Engineering a nanobody against a Roseovarius DUF6497 protein

The target is a DUF6497 family protein from Roseovarius, possibly a single domain of it. Its binding site spans several strands and the neighboring loops, and mixes hydrophobic side chains, charged groups and exposed backbone. All structures and outcomes described here are computed predictions, not experimental measurements.

Target sequence: MSFLALPSVAEPVTLPSGGQVDLHEILTESGDDAKVTRLRYVTIGYAPDAAGQDSTLRDATFLCQNRALPILSQPTDGQTIIISLADRAAPFGVMDASVAQIFEVFTVRNDTCIWEAF

Starting nanobody, numbered sequentially along the chain: QVQLVESGGGLVQAGGSLRLSCAASESIYSNFAMGWFRQAPGPEREFVATIVGLNGRTYYRNSVKGRFTISRDNAKNTVYLQMNNMKPEDTAVYYCAAFGNDVGFKSGQYSYWGQGTQVTVSS

The predicted pose of the binder on its target:
């Protein structure tokens, strides 16, 4: 048996906006392209866009910088980190109309999460 | 089962513009990633653009940034690709695609596909 990832400890994270989230899933993809790591969070008791776009971006940036980067064993420039916030657990790839969700995509550069929207 | 139908393809001169539409047979929700891919002669569909999430974030292939704009109208179950300042290398069959509960940049991640619409850019 090769490496078996430990289950994430589901401890709430208090965000800069004051909201709390649980991490429900970490996914890692590799291939010919840069590595992608997805941290998929569930909001506790609020809609993921309730604090407005700027506040939500600050929250996602906080999660990328303080939760996602530390779990990378070898953070390499050009890696992609995707932070999602959903109002309930949302299976990756499943079309489920009942889930309210936001996403933010970051590129890692010099141990820093750089926001990629233009 | 979601059916996607593209329209708006055609012939355009270099420097010109086209607007593609993708009509979905069912409601498009904000947690669905709606994307455009394209295939020139060759085996692979390349990522062009995607729109996803309540926050409506958009992501683009580097070679089309600043020229192409993806948008959606969820009330009309439609996604658009506005293509400006087109170049001969944009010539391809363009496909609308959909996938759920995350953002996707690779064709293999997308579960639902339209039949494609041809776009030809003459020099």
């Amino acid at each position: 048996m090769s490496f078996l990832a430990l289950p994430s400890v589901a401890e709430p994270v208090t965000l800069p906006s004051g909201g709390q989230v649980d991490l429900h899933e970490i996914l890692t993809e590799s291939g010919d392209d840069a590595k992608v790591t997805r941290l998929r969070y569930v909001t506790i008791g609020y809609a993921p866009d309730a604090a407005g776009q700027d506040s939500t971006l600050r929250d996602a940036t906080f999660l990328c910088q303080n939760r996602a980067l530390p779990i990378l064993s070898q953070p390499t420039d050009g890696q992609t980190i995707i932070i999602s916030l959903a109002d309930r657990a949302a299976p990756f790839g499943v079309m489920d109309a009942s889930v309210a969700q936001i996403f933010e995509v970051f590129t890692v550069r010099n141990d820093t999460c750089i926001w990629e929207a233009f | 089962q979601v059916q996607l139908v593209e329209s708006g393809g055609g012939l355009v001169q270099a420097g010109g513009s086209l607007r593609l539409s993708c009509a979905a047979s069912e409601s498009i929700y904000s947690n669905f990633a709606m994307g455009w891919f394209r295939q020139a002669p060759g085996p692979e569909r390349e990522f062009v653009a995607t729109i996803v999430g309540l926050n409506g974030r958009t992501y683009y292939r580097n070679s089309v940034k600043g020229r192409f704009t993806i948008s959606r109208d969820n009330a009309k179950n439609t996604v658009y690709l506005q293509m400006n300042n087109m170049k001969p290398e944009d010539t391809a069959v363009y496909y609308c695609a959909a996938f759920g509960n995350d953002v996707g940049f690779k064709s293999g991640q997308y579960s639902y596909w339209g039949q494609g619409t041809q776009v030809t850019v003459s020099s």

Each step mutates the running best, initially this starting binder, and is compared with it.

The short version for N101Q/D102Q is worse predicted binding. In CDR3, binder Asp102 forms salt bridges with target Arg38 and Arg40, which neutral glutamine replaces with a hydrogen bond to Arg38. Binder residue 101 also shifts its backbone partners from target Pro91 and Val94 to Asp96. The lost charge is a plausible cause, though this step does not isolate it.

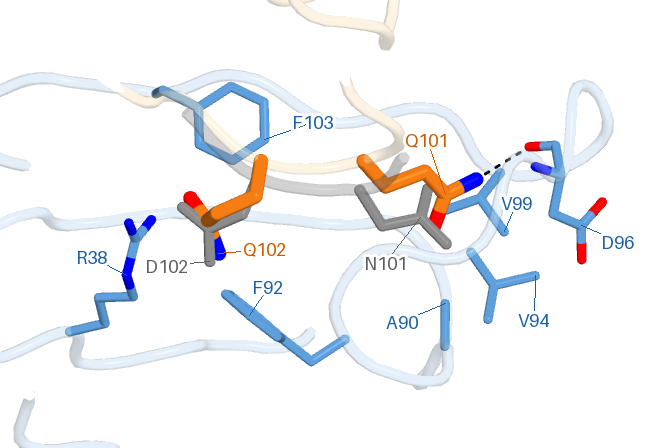
N101Q/D102Q, with old side chains in gray, new ones in orange, and target residues including Arg38, Val94 and Asp96 in blue. Each close-up shows one of several predicted models, with close polar atoms joined by dashes; the discussion ignores those that don't recur across predictions.

Modelling V52I/K106P suggests far poorer binding. Binder Val52 in CDR2 rests against target Phe103, and binder Lys106 in CDR3 against target Asp33. The variant yields no reliable complex, so crowding by isoleucine or loop distortion by proline remains conjecture.

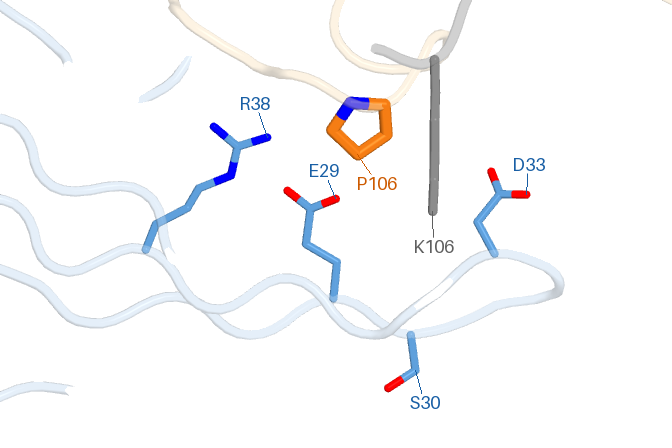
K106P laid onto the earlier pose, near target Glu29, Ser30 and Asp33.

G53V/G100V in the binder is expected to lower affinity sharply. Binder Gly53 grazes target residues 101 to 103, while binder Gly100 shares a backbone hydrogen bond with target Gly93. The variant cannot be placed with confidence; branched valines may prevent loop shapes that glycine allows.

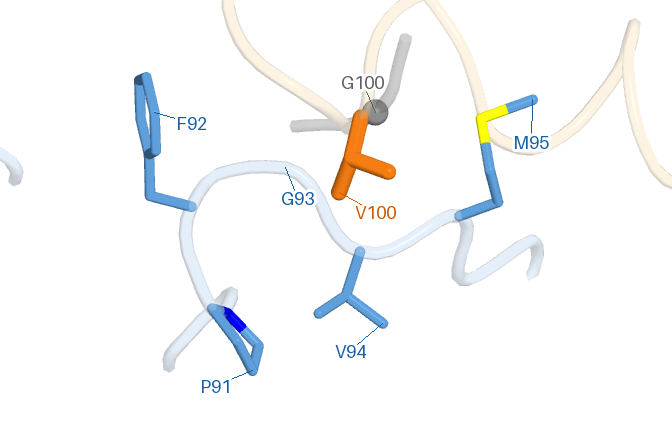
G100V laid onto the earlier pose, beside target Pro91 through Met95.

The L54F/Y59D variant's predicted affinity falls steeply. Binder Leu54 lies along target Ala100 to Ile102, pairing its backbone with that of Gln101. Phenylalanine loses this pairing and leans toward target Gln53 and Thr56. Aspartate at binder position 59 largely gives up tyrosine's contact with target Val105. Either CDR2 mutation could loosen the fit.

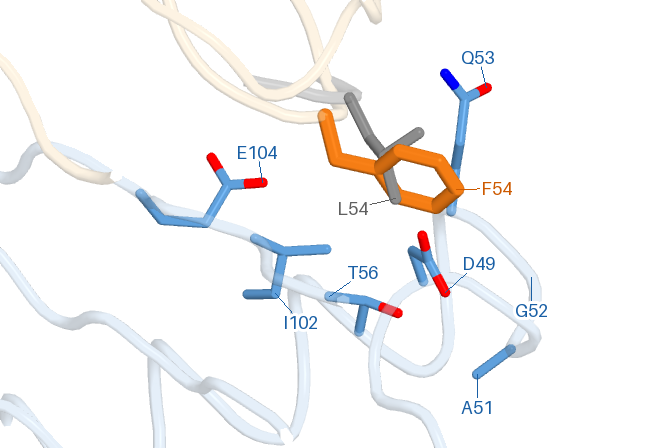
L54F near target Gln53, Thr56 and Ile102, with the old binder laid onto the new pose.

Against the running best, G100S/N101F is predicted to bind far worse. Binder Gly100 and Asn101 both hydrogen-bond to backbone in the target's Pro91 to Val94 loop. A phenylalanine side chain cannot make such bonds, but no dependable structure emerges to confirm this explanation.

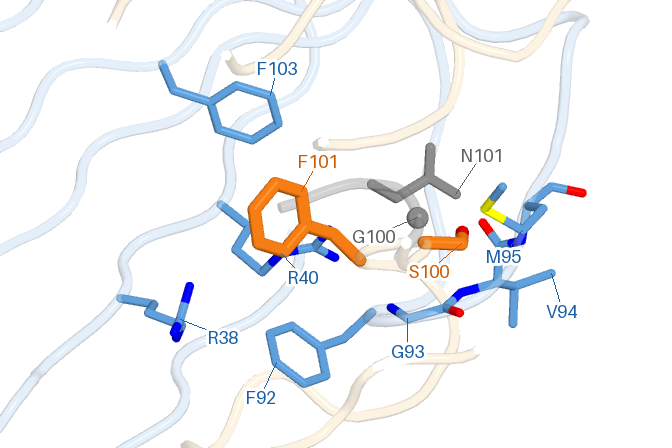
G100S/N101F laid onto the earlier pose, near target Arg40, Gly93 and Val94.

In short, G53S/N55I is predicted to give much weaker binding. The amide of binder Asn55 hydrogen-bonds to target Glu104 and the backbone of target Phe103. Isoleucine merely rests against target Gln53, and binder Ser53 finds no steady partner. This strand appears to favor a small polar neighbor.

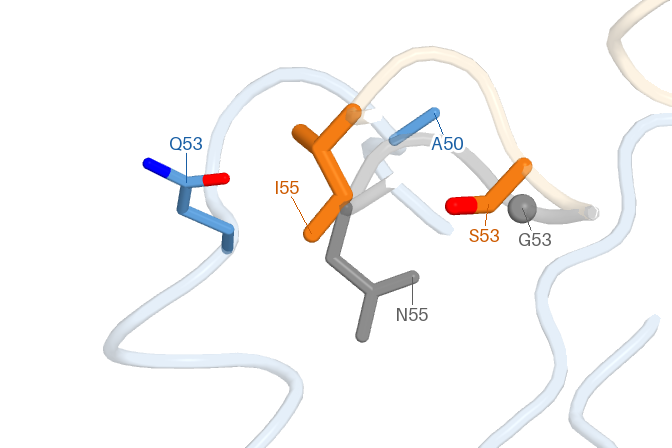
G53S/N55I near target Ala50 and Gln53, with the old binder laid onto the new pose.

Modelling G100W/V103W points to much poorer binding. Binder Trp100 spreads across target Val94 to Ala97, and binder Trp103 adds target Val36 to valine's contact with target Ile82. Yet the nanobody shifts, and its Asn31 and Phe32 in CDR1 lose hold of target Asp96. The added bulk seems to gain local contact at the expense of the overall fit.

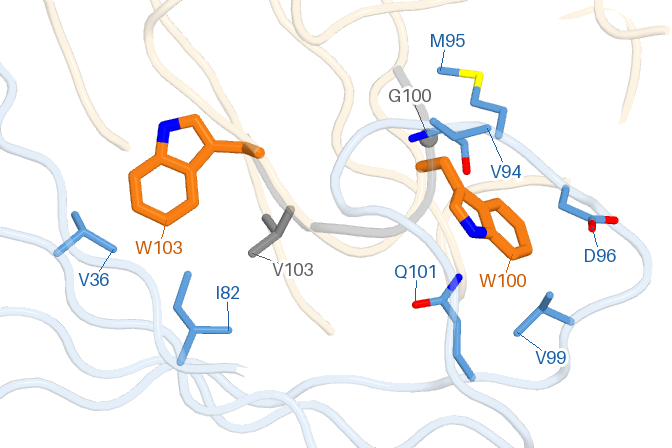
G100W/V103W with target Val36, Ile82 and Val94 through Asp96.

N31G/G104N is expected to reduce affinity. Binder Asn31 hydrogen-bonds to the backbone of target Asp96 and touches target Val99, whereas glycine scarcely reaches the surface. Binder position 104 makes only glancing contact before and after. Losing the CDR1 amide is the more visible explanation, although replacing Gly104 could also strain CDR3.

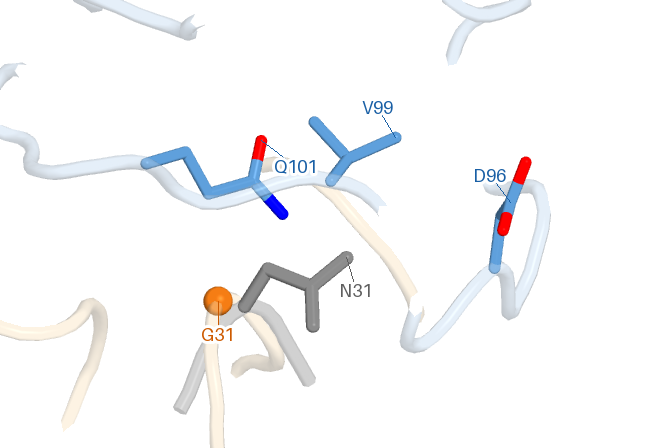
N31G beside target Asp96, Val99 and Gln101.

The computed affinity of N55R/G100H drops greatly. Binder Arg55 reaches toward target Ala51, Gln53 and Thr56, abandoning asparagine's bonds to target Phe103 and Glu104. Binder His100 bonds to the target backbone from Gly93 to Met95, but binder Leu54 loses its pairing with target Gln101. The new bonds apparently cannot make up for CDR2's weakened hold on the strand.

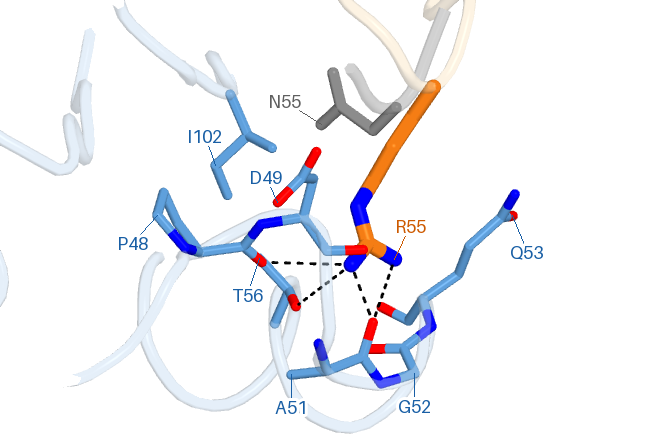
N55R with target Ala51, Gln53, Thr56 and Ile102.

Compared with the running best, G53Y/G104Q is predicted to be far worse. Both binder glycines only skim the target, Gly53 near target Ile102 and Gly104 near target Arg38. No trustworthy pose results, so the contacts give no explanation; space or backbone flexibility may matter.

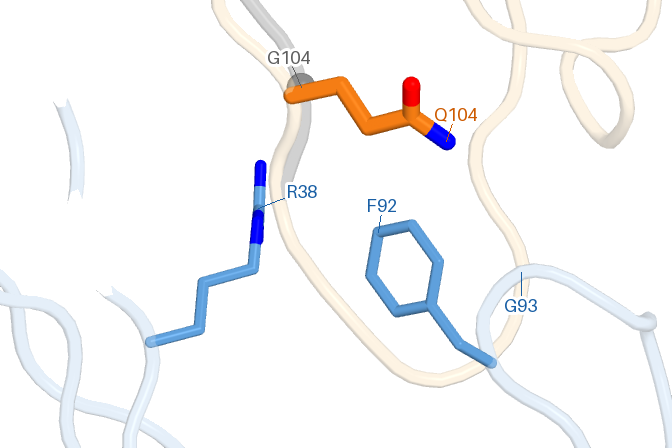
G104Q near target Arg38, Phe92 and Gly93.

The short version for Y29S/F105I is better predicted binding. Binder Ser29 touches target Ala97 just as tyrosine does. Binder Ile105 trades phenylalanine's contact with target Val105 for target Glu29 and Val36. Meanwhile binder Arg57 gains packing against target Phe103 and Val105, and binder Tyr59 against target Thr80, although binder Gly100 loses its backbone bond. Smaller side chains may let the nanobody settle more closely onto the strands. Neither mutation can be credited alone, and both are carried forward.

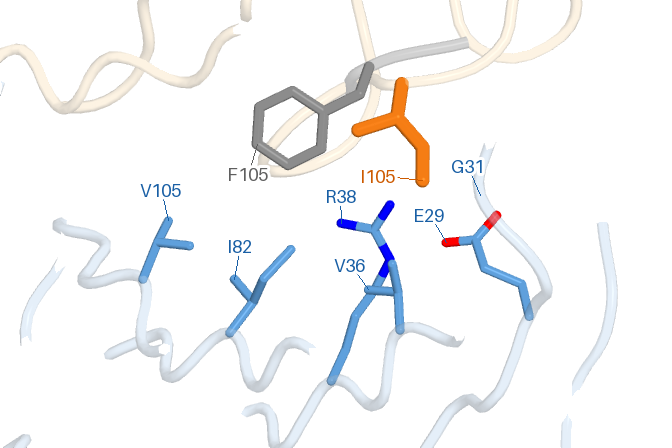
F105I among target Glu29, Val36 and Val105.

Modelling D102E/V103L suggests better binding. Binder Glu102 retains the salt bridges to target Arg38 and Arg40, and binder Leu103 retains valine's packing against target Ile82 and Phe103. Next door, binder Asn101 leaves target Gly93 and gains hydrogen bonds with target Val94, Asp96 and Gln101. Slightly longer side chains of the same chemistry may seat CDR3 more favorably. Both mutations join the running best.

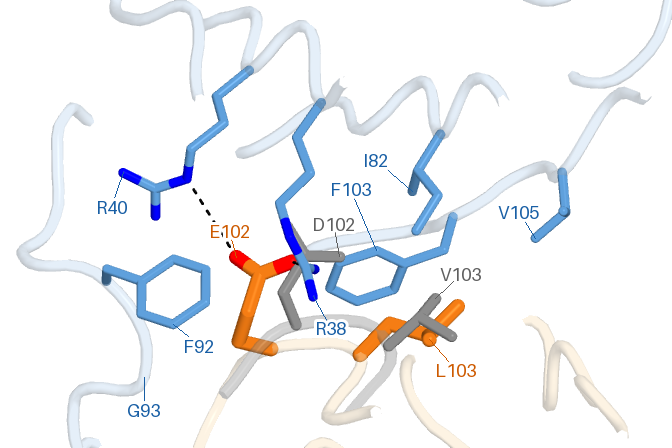
D102E/V103L with target Arg38, Arg40, Ile82 and Phe103.

N31K/N101Q is expected to leave affinity about the same. Binder Lys31 keeps a hydrogen bond to the backbone of target Ala97 but loses that to Val99. Binder Gln101 preserves most of asparagine's bonds, including those to target Val94, Asp96 and Val99. Either amide seems acceptable here, hinting that D102Q is the costlier half of the first step. The running best is unchanged.

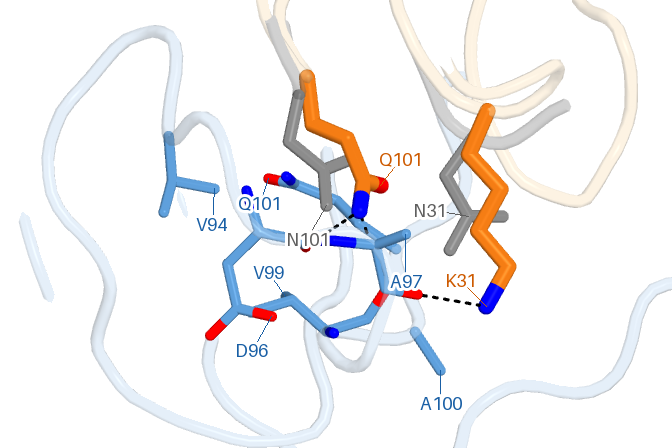
N31K/N101Q near target Val94, Asp96, Ala97 and Val99.

The F99Y/E102R variant's predicted affinity decreases sharply. Binder Arg102 forfeits the salt bridges and brings positive charge toward target Arg38 and Arg40, which probably repel it. Binder Tyr99 also loses phenylalanine's packing against target Phe92 and Gly93, so charge reversal may not be the whole cause.

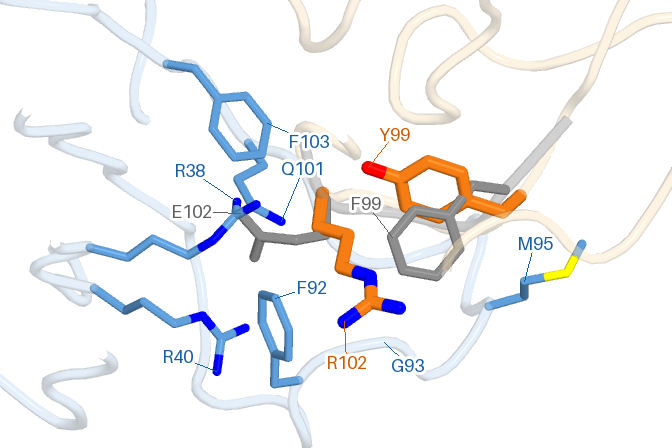
F99Y/E102R with target Arg38, Arg40, Phe92 and Gly93.

Relative to the running best, F32L/I105K is computed to bind far more weakly. Binder Phe32 covers target Met95, Asp96 and Ala97, while leucine reaches only Met95. Binder Lys105 gives up isoleucine's packing and just brushes target Val36 and Thr80. The salt bridge from binder Arg61 to target Asp32 also disappears. Reduced packing at both mutated positions is a plausible cause.

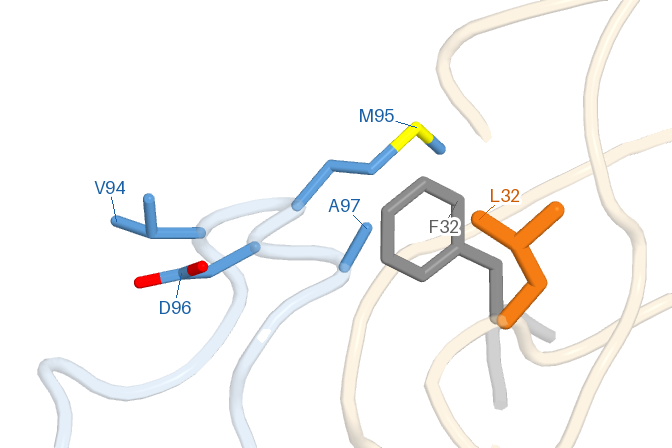
F32L beside target Val94 through Ala97.

The best design overall carries Y29S/D102E/V103L/F105I. It is predicted to bind far better than the starting nanobody, and its interface is modelled with confidence.

Final sequence: QVQLVESGGGLVQAGGSLRLSCAASESISSNFAMGWFRQAPGPEREFVATIVGLNGRTYYRNSVKGRFTISRDNAKNTVYLQMNNMKPEDTAVYYCAAFGNELGIKSGQYSYWGQGTQVTVSS

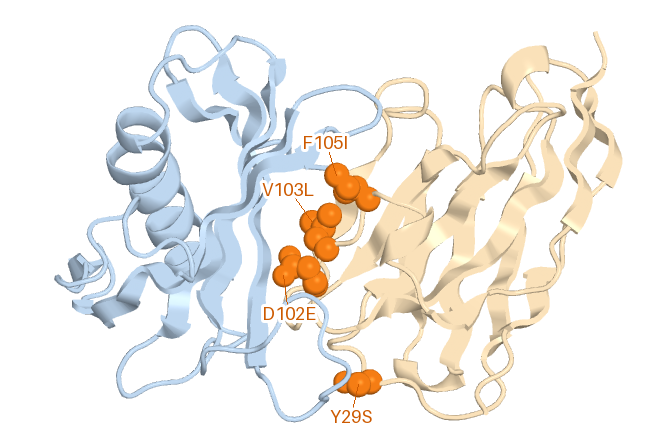
The final complex, with the target in pale blue, the binder in pale orange and side chains that differ from the start as orange spheres.

Because the mutations come in pairs, preferences at single positions are inferences. In CDR3, the predictions favor an acid at binder position 102 facing target Arg38 and Arg40, with glutamate beside Leu103 the best combination tried. They also favor an amide at 101 to bond with the target's loop backbone, phenylalanine at 99, and medium aliphatic side chains at 103 and 105 against target Ile82 and Val36.

Elsewhere in the binder, they favor Leu54 and Asn55 along the target's Ala100 to Glu104 strand, aromatic rings at 32 and 59, and a hydrogen-bond donor at 31, while serine suffices at 29. They disfavor neutralizing or reversing the charge at 102 and putting charges at packing positions 59 and 105. Every variant that replaces binder Gly53, Gly100 or Gly104 is predicted to bind worse, even when it adds contacts, so these positions appear best left as glycine.